# Nanobody recognition of a GYD domain-containing protein

The target was a GYD domain-containing protein.

Target sequence: MIFVTLMLPRGKGVSAVKYLKELKAPKGIKIRDIFFAFGKYDTMIIFEAPDERTAMNFVMETGFATEYIMETMIVIPAEEITGKPK

Starting nanobody sequence: ELQLVESGGGLVQAGGSLTVSCAASGFLSSYNHMGWSRQAPGKERELVAMITSSGRIRYADTVEGRFTISRDNAKNTLYLQMNSLKPEDTAMYYCVAARLDASEGFFRIEPYWGQGTQVTVSG

Predicted structure:
Amino acid sequence: MIFVTLMLPRGKGVSAVKYLKELKAPKGIKIRDIFFAFGKYDTMIIFEAPDERTAMNFVMETGFATEYIMETMIVIPAEEITGKPK
Amino acid sequence: ELQLVESGGGLVQAGGSLTVSCAASGFLSSYNHMGWSRQAPGKERELVAMITSSGRIRYADTVEGRFTISRDNAKNTLYLQMNSLKPEDTAMYYCVAARLDASEGFFRIEPYWGQGTQVTVSG
Repeated sequence: MIFVTLMLPRGKGVSAVKYLKELKAPKGIKIRDIFFAFGKYDTMIIFEAPDERTAMNFVMETGFATEYIMETMIVIPAEEITGKPK
Repeated sequence: ELQLVESGGGLVQAGGSLTVSCAASGFLSSYNHMGWSRQAPGKERELVAMITSSGRIRYADTVEGRFTISRDNAKNTLYLQMNSLKPEDTAMYYCVAARLDASEGFFRIEPYWGQGTQVTVSG
């Protein structure tokens, strides 16, 4: 399953840049991409997990460590709905 | 609104013990991670210990074997028992929580923290 989480800074926890740079993906988590963004959210993570509980635990630990709001959604690659581009 | 208030900090000699407490008040959901971070003067914030909503516990390598985190759900209170204290443990200790909020139709994790309690280890 593929997830996207958006990160919004709130507290003075571990720096999100440092935390993610030094992150060793937990068991079951495969990081696809990390983007630092200019906007309301300063970070976006695209990752794979086997289920919602595994994904939830990963984002809860990240939000705990960084003191960020974490907003997470399940996503489906567009080609799984529309097929591959011709 | 969830509020976290730390207490129990103070001055202790090296090798001594101290327990700090965190009282949680306000709205506390059944899904939260709680724990302790610390910040020494001139240093970055460091995670010390965490207890998950399911009761799993993790410690920083620097404190493992010396510190014990525990939680009293009946009193909504989190504890950090610190033994074999070293001068390097001198820091402001913060109670931290990450709370799951599903009211928006997706998973939102919200962080909370207290104002801290000072632990000073002399010797």

All structures and binding effects described here were predicted by computer rather than measured.

## CDR3 and its neighbours

The first mutant, A98Q (numbered sequentially along the chain), had a positive predicted effect. In the binder's CDR3, Ala98 had rested against Phe64 of a target helix. Glutamine kept that contact and added a hydrogen bond to the backbone of target Met60, which a methyl side chain could not offer. Elsewhere, binder Gly105 gained a backbone hydrogen bond to target Ile74 and binder Glu110 a salt bridge to target Arg10, while some packing outside CDR3 was lost. This mutant became the running best.

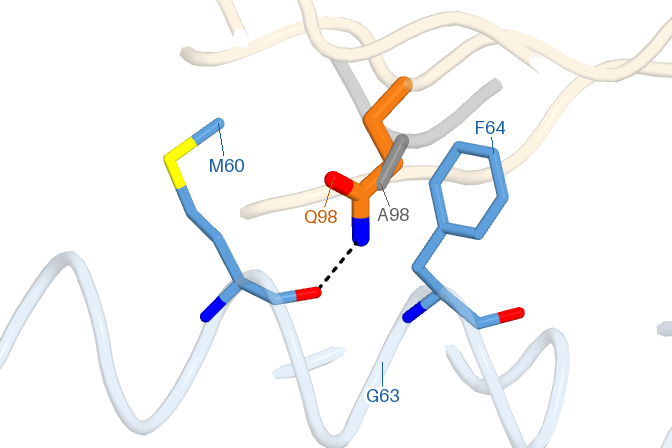
A98Q beside target Met60, Gly63 and Phe64, with the old side chain in gray, the new one in orange and target residues in blue. These views use one predicted model apiece and draw its polar contacts as dashes; the text goes by what most predictions agree on, which may be fewer bonds.

M50W+F106L+R108N was predicted to be very harmful. Binder Met50 in CDR2 had touched target Phe64, while in CDR3 Phe106 had covered target Glu71 and Thr72, and Arg108 had formed a salt bridge with that glutamate. The mutant could not be placed reliably on the target. Losing the charge pair was one possible cause, inseparable here from the other substitutions.

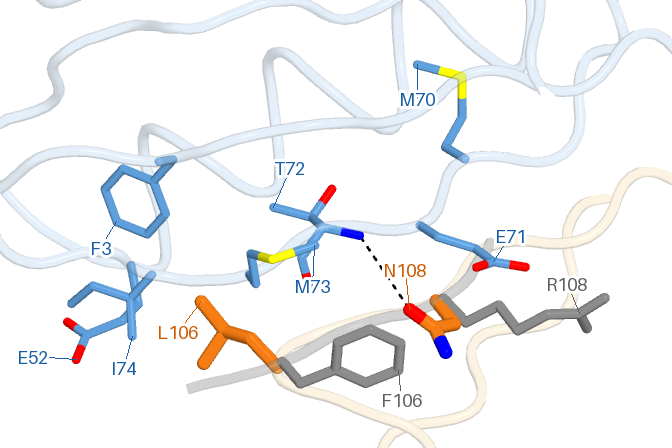
F106L and R108N near target Phe3, Glu71 and Thr72.

For F107H, the predicted effect was negative. Binder Phe107 had laid its ring against target Met56, Val59 and Thr72 while pairing with Thr72 through the backbone. The smaller, more polar histidine kept the backbone bond but lost the packing, and the bond from binder Gly105 to target Ile74 also disappeared. In this background, nothing appeared to compensate.

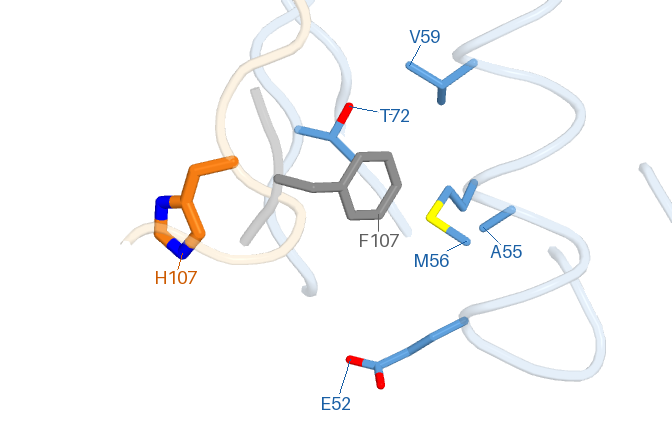
F107H with target Met56, Val59 and Thr72.

R108K+E110Y+P111L had a strongly negative predicted effect. All three original CDR3 residues had touched Ile69 on a target strand, and Arg108 and Glu110 had paired with the target's Glu71 and Arg10, respectively. Lysine preserved a charge, but tyrosine removed one, and leucine gave up proline's backbone constraint. No dependable binding geometry emerged to distinguish these costs.

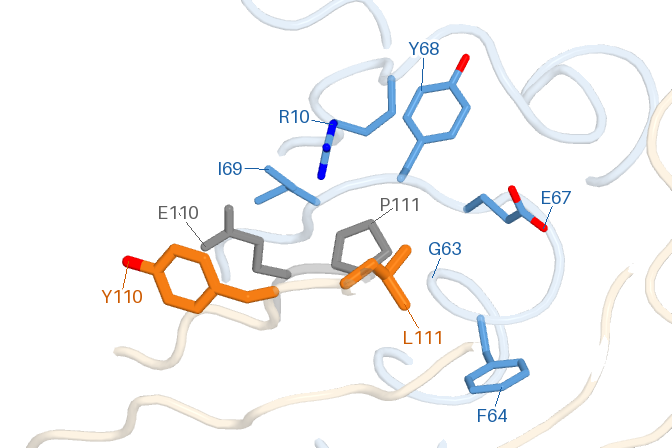
P111L and E110Y near target Arg10, Glu67, Tyr68 and Ile69.

The single mutation R99V was predicted to be very harmful. Binder Arg99 had made no persistent contact with the target, so the contacts did not explain why the mutant's placement became uncertain. The arginine may have supported the shape of CDR3, or the branched valine may have distorted it.

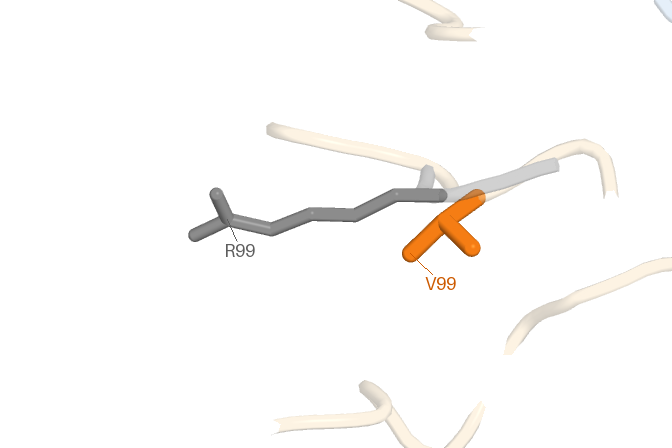
R99V, with no target residue close enough to be drawn.

With G105Q+F107P+P111Y, the predicted effect was strongly negative. Binder Gly105 and Phe107 had made backbone hydrogen bonds to target Ile74 and Thr72, and Pro111 had nestled among the target's Arg10, Glu67, Tyr68 and Ile69. The mutations restricted a flexible glycine, removed a backbone NH and introduced a bulky ring. Any of these could have accounted for the lack of a credible complex.

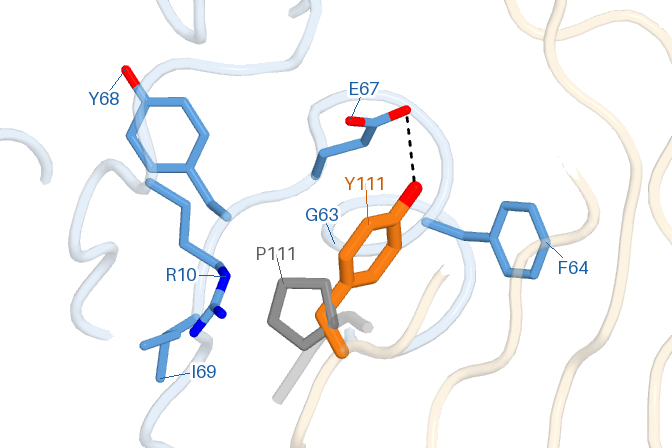
P111Y among target Arg10, Glu67, Tyr68 and Ile69.

H33L+M50V+F106S, spanning all three CDRs, was predicted to be harmful. Binder His33 and Met50 had both met target Phe64, and Phe106 had lain over the target strand at Glu71 and Thr72. Valine and serine offered less nonpolar reach than the residues they replaced, but the new arrangement was too uncertain to assign blame.

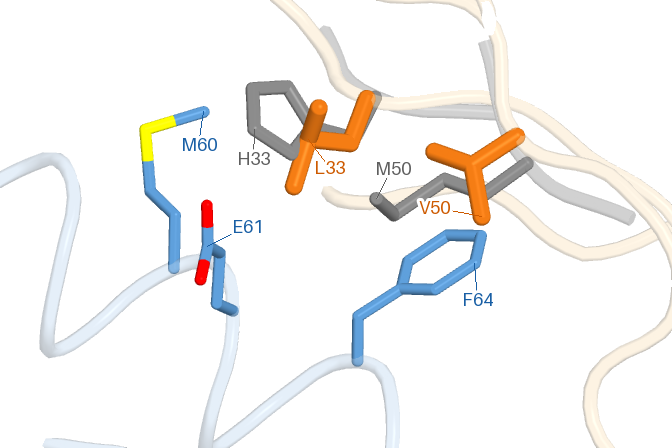
H33L and M50V facing target Met60, Glu61 and Phe64.

The predicted effect of F107D was strongly negative. No reliable complex was obtained, but in the earlier geometry the binder's aspartate would have sat beside the target's nonpolar Met56 and Val59 and near its acidic Glu52. Stripping water from a carboxylate in such surroundings would probably have been costly.

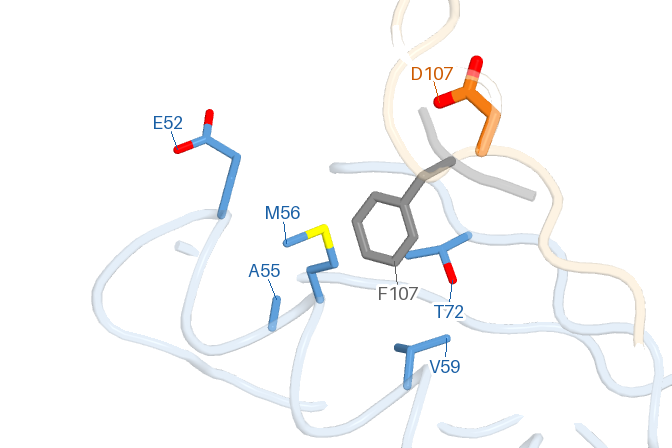
F107D near target Glu52, Met56, Val59 and Thr72.

M50W+L100M+R108M had a negative predicted effect. Binder Met50 and Leu100 had touched Phe64 and Met56 on the target's helical surface. Methionine at binder position 108 could mimic arginine's aliphatic stem but not its salt bridge to target Glu71, and tryptophan may have crowded Phe64. With the binding geometry unresolved, both explanations remained conjecture.

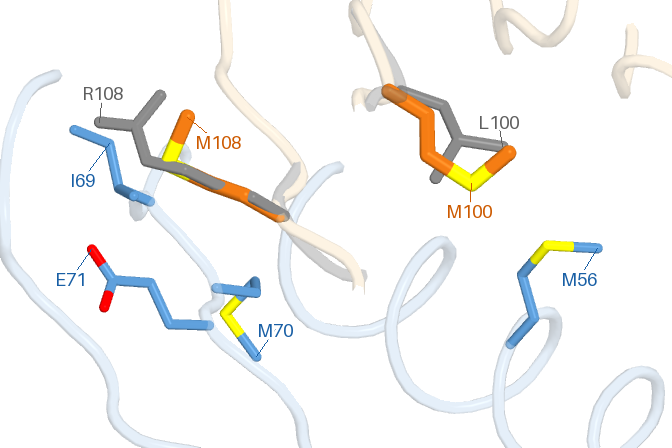
R108M and L100M with target Met56, Ile69 and Glu71.

On its own, F107P was predicted to be harmful. The binder's proline still touched target Met56, but lost Val59 and the backbone hydrogen bond to Thr72, consistent with its lack of an amide hydrogen. Binder Phe106 found new contacts with target Phe3 and Met56, apparently too little to offset the disrupted strand pairing. The running best still carried only A98Q.

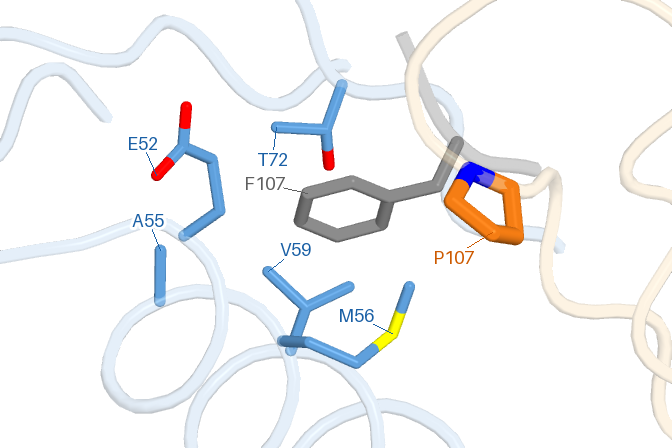
F107P beside target Met56, Val59 and Thr72.

## The helical surface and the adjoining strand

H33I+R58K+I109A was predicted to be helpful. In CDR1, Ile33 retained histidine's contacts with target Met60 and Phe64 and added Glu61. In CDR2, Lys58 preserved the salt bridge to that glutamate. In CDR3, Ala109 gave up contact with target Val59 and Met60 but kept its backbone bond to Met70.

Binder Gln98 also exchanged its bond to the target backbone at Met60 for one at Gly63, and binder Glu110 lost its salt bridge to target Arg10. The loops may have settled differently against the helical surface, though this mutant alone could not apportion credit. All three mutations joined A98Q in the running best.

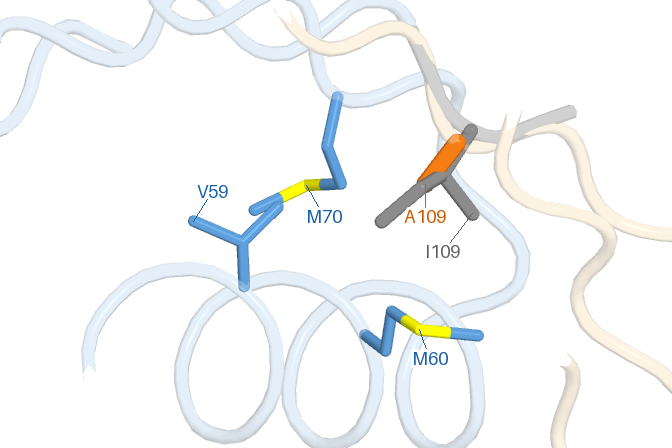
I109A next to target Val59, Met60 and Met70.

P111Y by itself had a strongly negative predicted effect. The binder's compact proline had fitted against target Arg10, Glu67, Tyr68 and Ile69, whereas the tyrosine mutant had no well-defined place on the target. The site probably lacked room for the larger ring, or the loop depended on proline's rigidity.

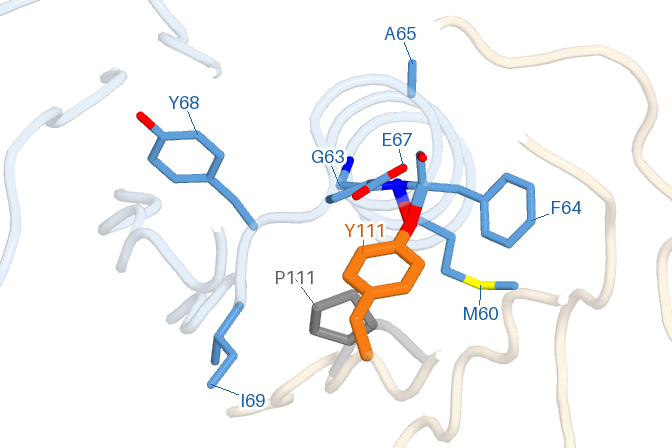
P111Y with target Phe64, Glu67, Tyr68 and Ile69.

The reversion I33H was predicted to be harmful. Binder His33 touched target Met60 and Glu61 but not Phe64, and the binder's framework Leu47 lost contact with target Ala65. The salt bridge from binder Glu110 to target Arg10 returned without rescuing the mutant. This isolated a contribution from Ile33, plausibly a better nonpolar fit against Phe64.

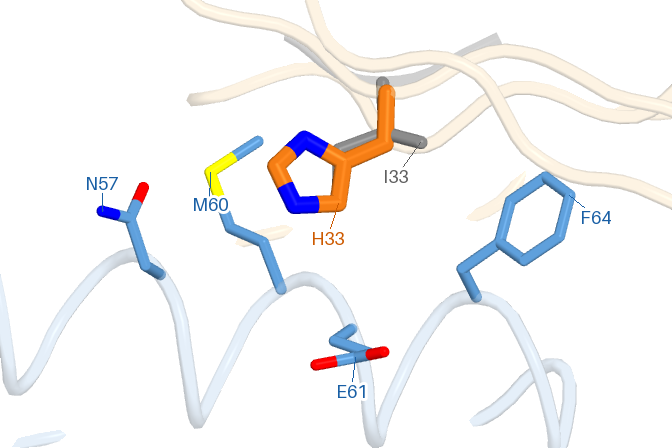
I33H facing target Met60, Glu61 and Phe64.

For I33E+G35L+F107P, the predicted effect was strongly negative. In CDR1, a charge replaced the isoleucine next to target Glu61 and Phe64, and leucine replaced a glycine that had only grazed Phe64. Proline at binder position 107 had already disrupted strand pairing on its own. Repulsion, crowding and a lost hydrogen bond were all plausible, but no trustworthy structure was available to show them.

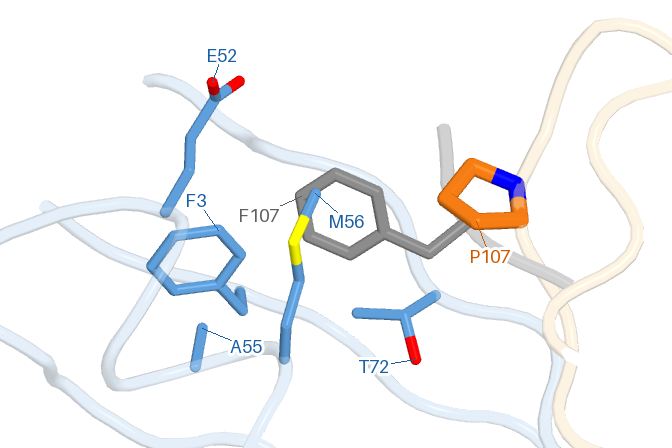
F107P laid onto the earlier design's pose, near target Phe3, Met56 and Thr72.

Q98K was predicted to be very harmful. In the running best, binder Gln98 lay against target Gly63 and Phe64 and hydrogen-bonded to the backbone at Gly63 and Tyr68. The lysine mutant yielded no convincing complex. A neutral amide, able to both donate and accept hydrogen bonds, probably suited this site better than a longer, charged side chain that could only donate.

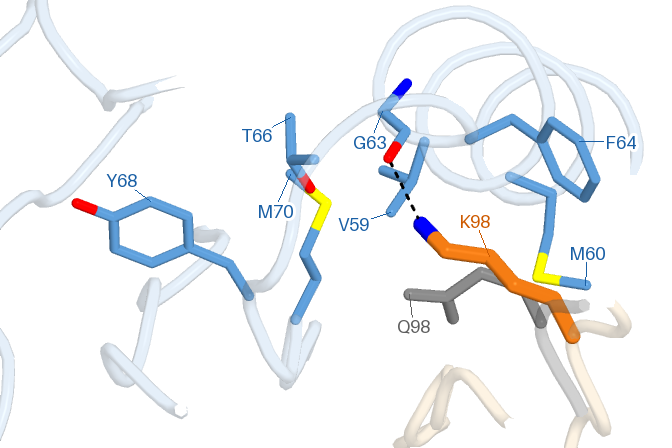
Q98K among target Met60, Gly63, Phe64 and Tyr68.

## CDR3 around target Met56 and Thr72

L100Y had a negative predicted effect. Binder Leu100 had spanned target Met56 and Met60, whereas tyrosine touched only Met60. A branched aliphatic side chain seemed to match these methionines better than a larger, flat ring.

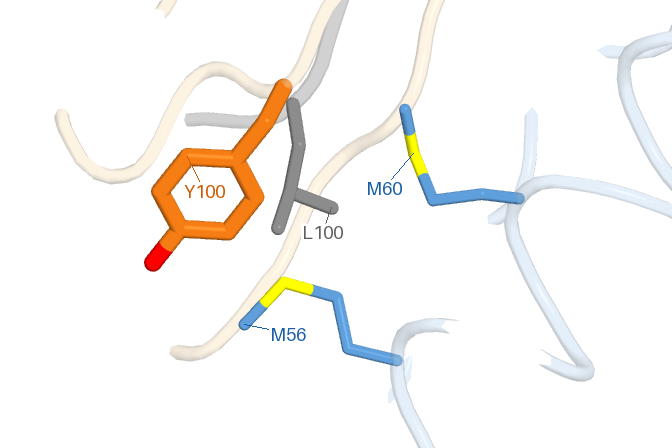
L100Y beside target Met56 and Met60.

The combination N32R+F107H+R108N was predicted to be very harmful. Binder Asn32 had only brushed target Met60, while Phe107 had contacted the target's Phe3, Glu52, Met56 and Thr72. Asparagine at binder position 108 removed the charge that had paired with target Glu71. The mutant's orientation was uncertain, and no single mutation could be held responsible.

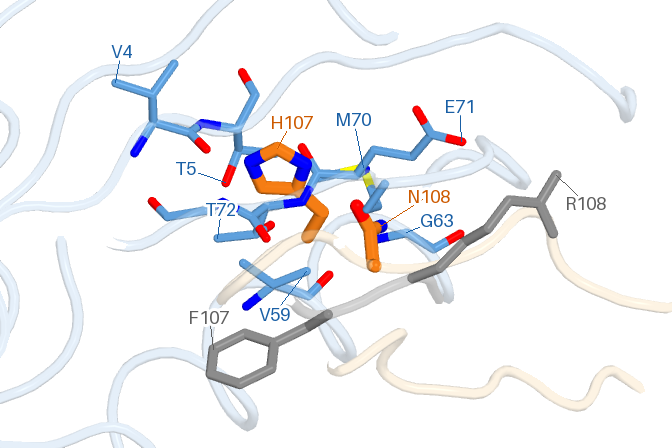
F107H and R108N laid onto the earlier design's pose, near target Met70, Glu71 and Thr72.

F107H alone, now made on the running best containing H33I+R58K+I109A, had a positive predicted effect. Binder His107 again gave up phenylalanine's packing and kept the backbone pairing with target Thr72, but this time its side chain also hydrogen-bonded to the Thr72 backbone. Binder Arg45 gained contact with target Gly13, and Gln98 with target Met60, although the bonds to target Gly63 and Ile74 were lost. The added histidine bond, absent from the earlier F107H mutant, may explain why the same mutation fared differently in a new background. It was carried forward.

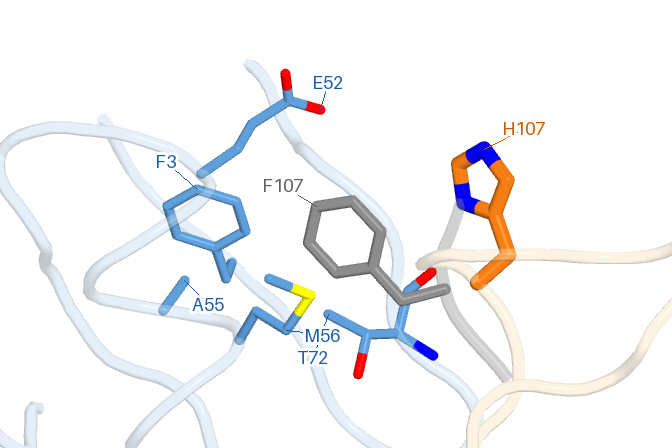
F107H with target Phe3, Glu52, Met56 and Thr72.

## The interface as a whole

The best design overall was H33I+R58K+A98Q+F107H+I109A. Relative to the start, the combined predicted effect was strongly positive, and the interface was modelled with moderate confidence.

Final sequence: ELQLVESGGGLVQAGGSLTVSCAASGFLSSYNIMGWSRQAPGKERELVAMITSSGRIKYADTVEGRFTISRDNAKNTLYLQMNSLKPEDTAMYYCVAQRLDASEGFHRAEPYWGQGTQVTVSG

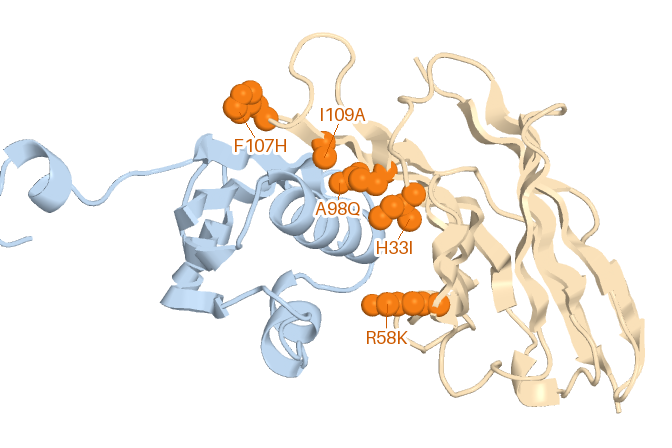
The final complex, with the target in pale blue, the binder in pale orange and side chains that differ from the start as orange spheres.

The predictions favored a binder that covered the target's helical surface while pairing CDR3 with the adjoining strand. Target Met56, Met60 and Phe64 were best served by aliphatic side chains, with Ile33 and Leu100 supported by single mutations, and by the neutral amide of binder Gln98 reaching the target backbone. Binder Arg56 and Lys58 supplied positive charge opposite target Glu61. The binder's framework residues Glu44, Arg45, Leu47 and Trp113 extended the interface but were never varied.

Along the strand, the favored design made backbone bonds from binder positions 107 and 109 to target Thr72 and Met70. Alanine sufficed at 109 alongside its companion mutations, and histidine was preferred at 107 only in the background where it made an additional hydrogen bond. The binder also retained compact Pro111, aromatic Phe106 and the positive charge of Arg108 opposite target Glu71, although the last two were changed only in combinations.

The predictions argued against lysine at binder position 98, aspartate or proline at 107, and tyrosine at 100 or 111. They also favored keeping Arg99 over valine, even though it made no steady contact with the target.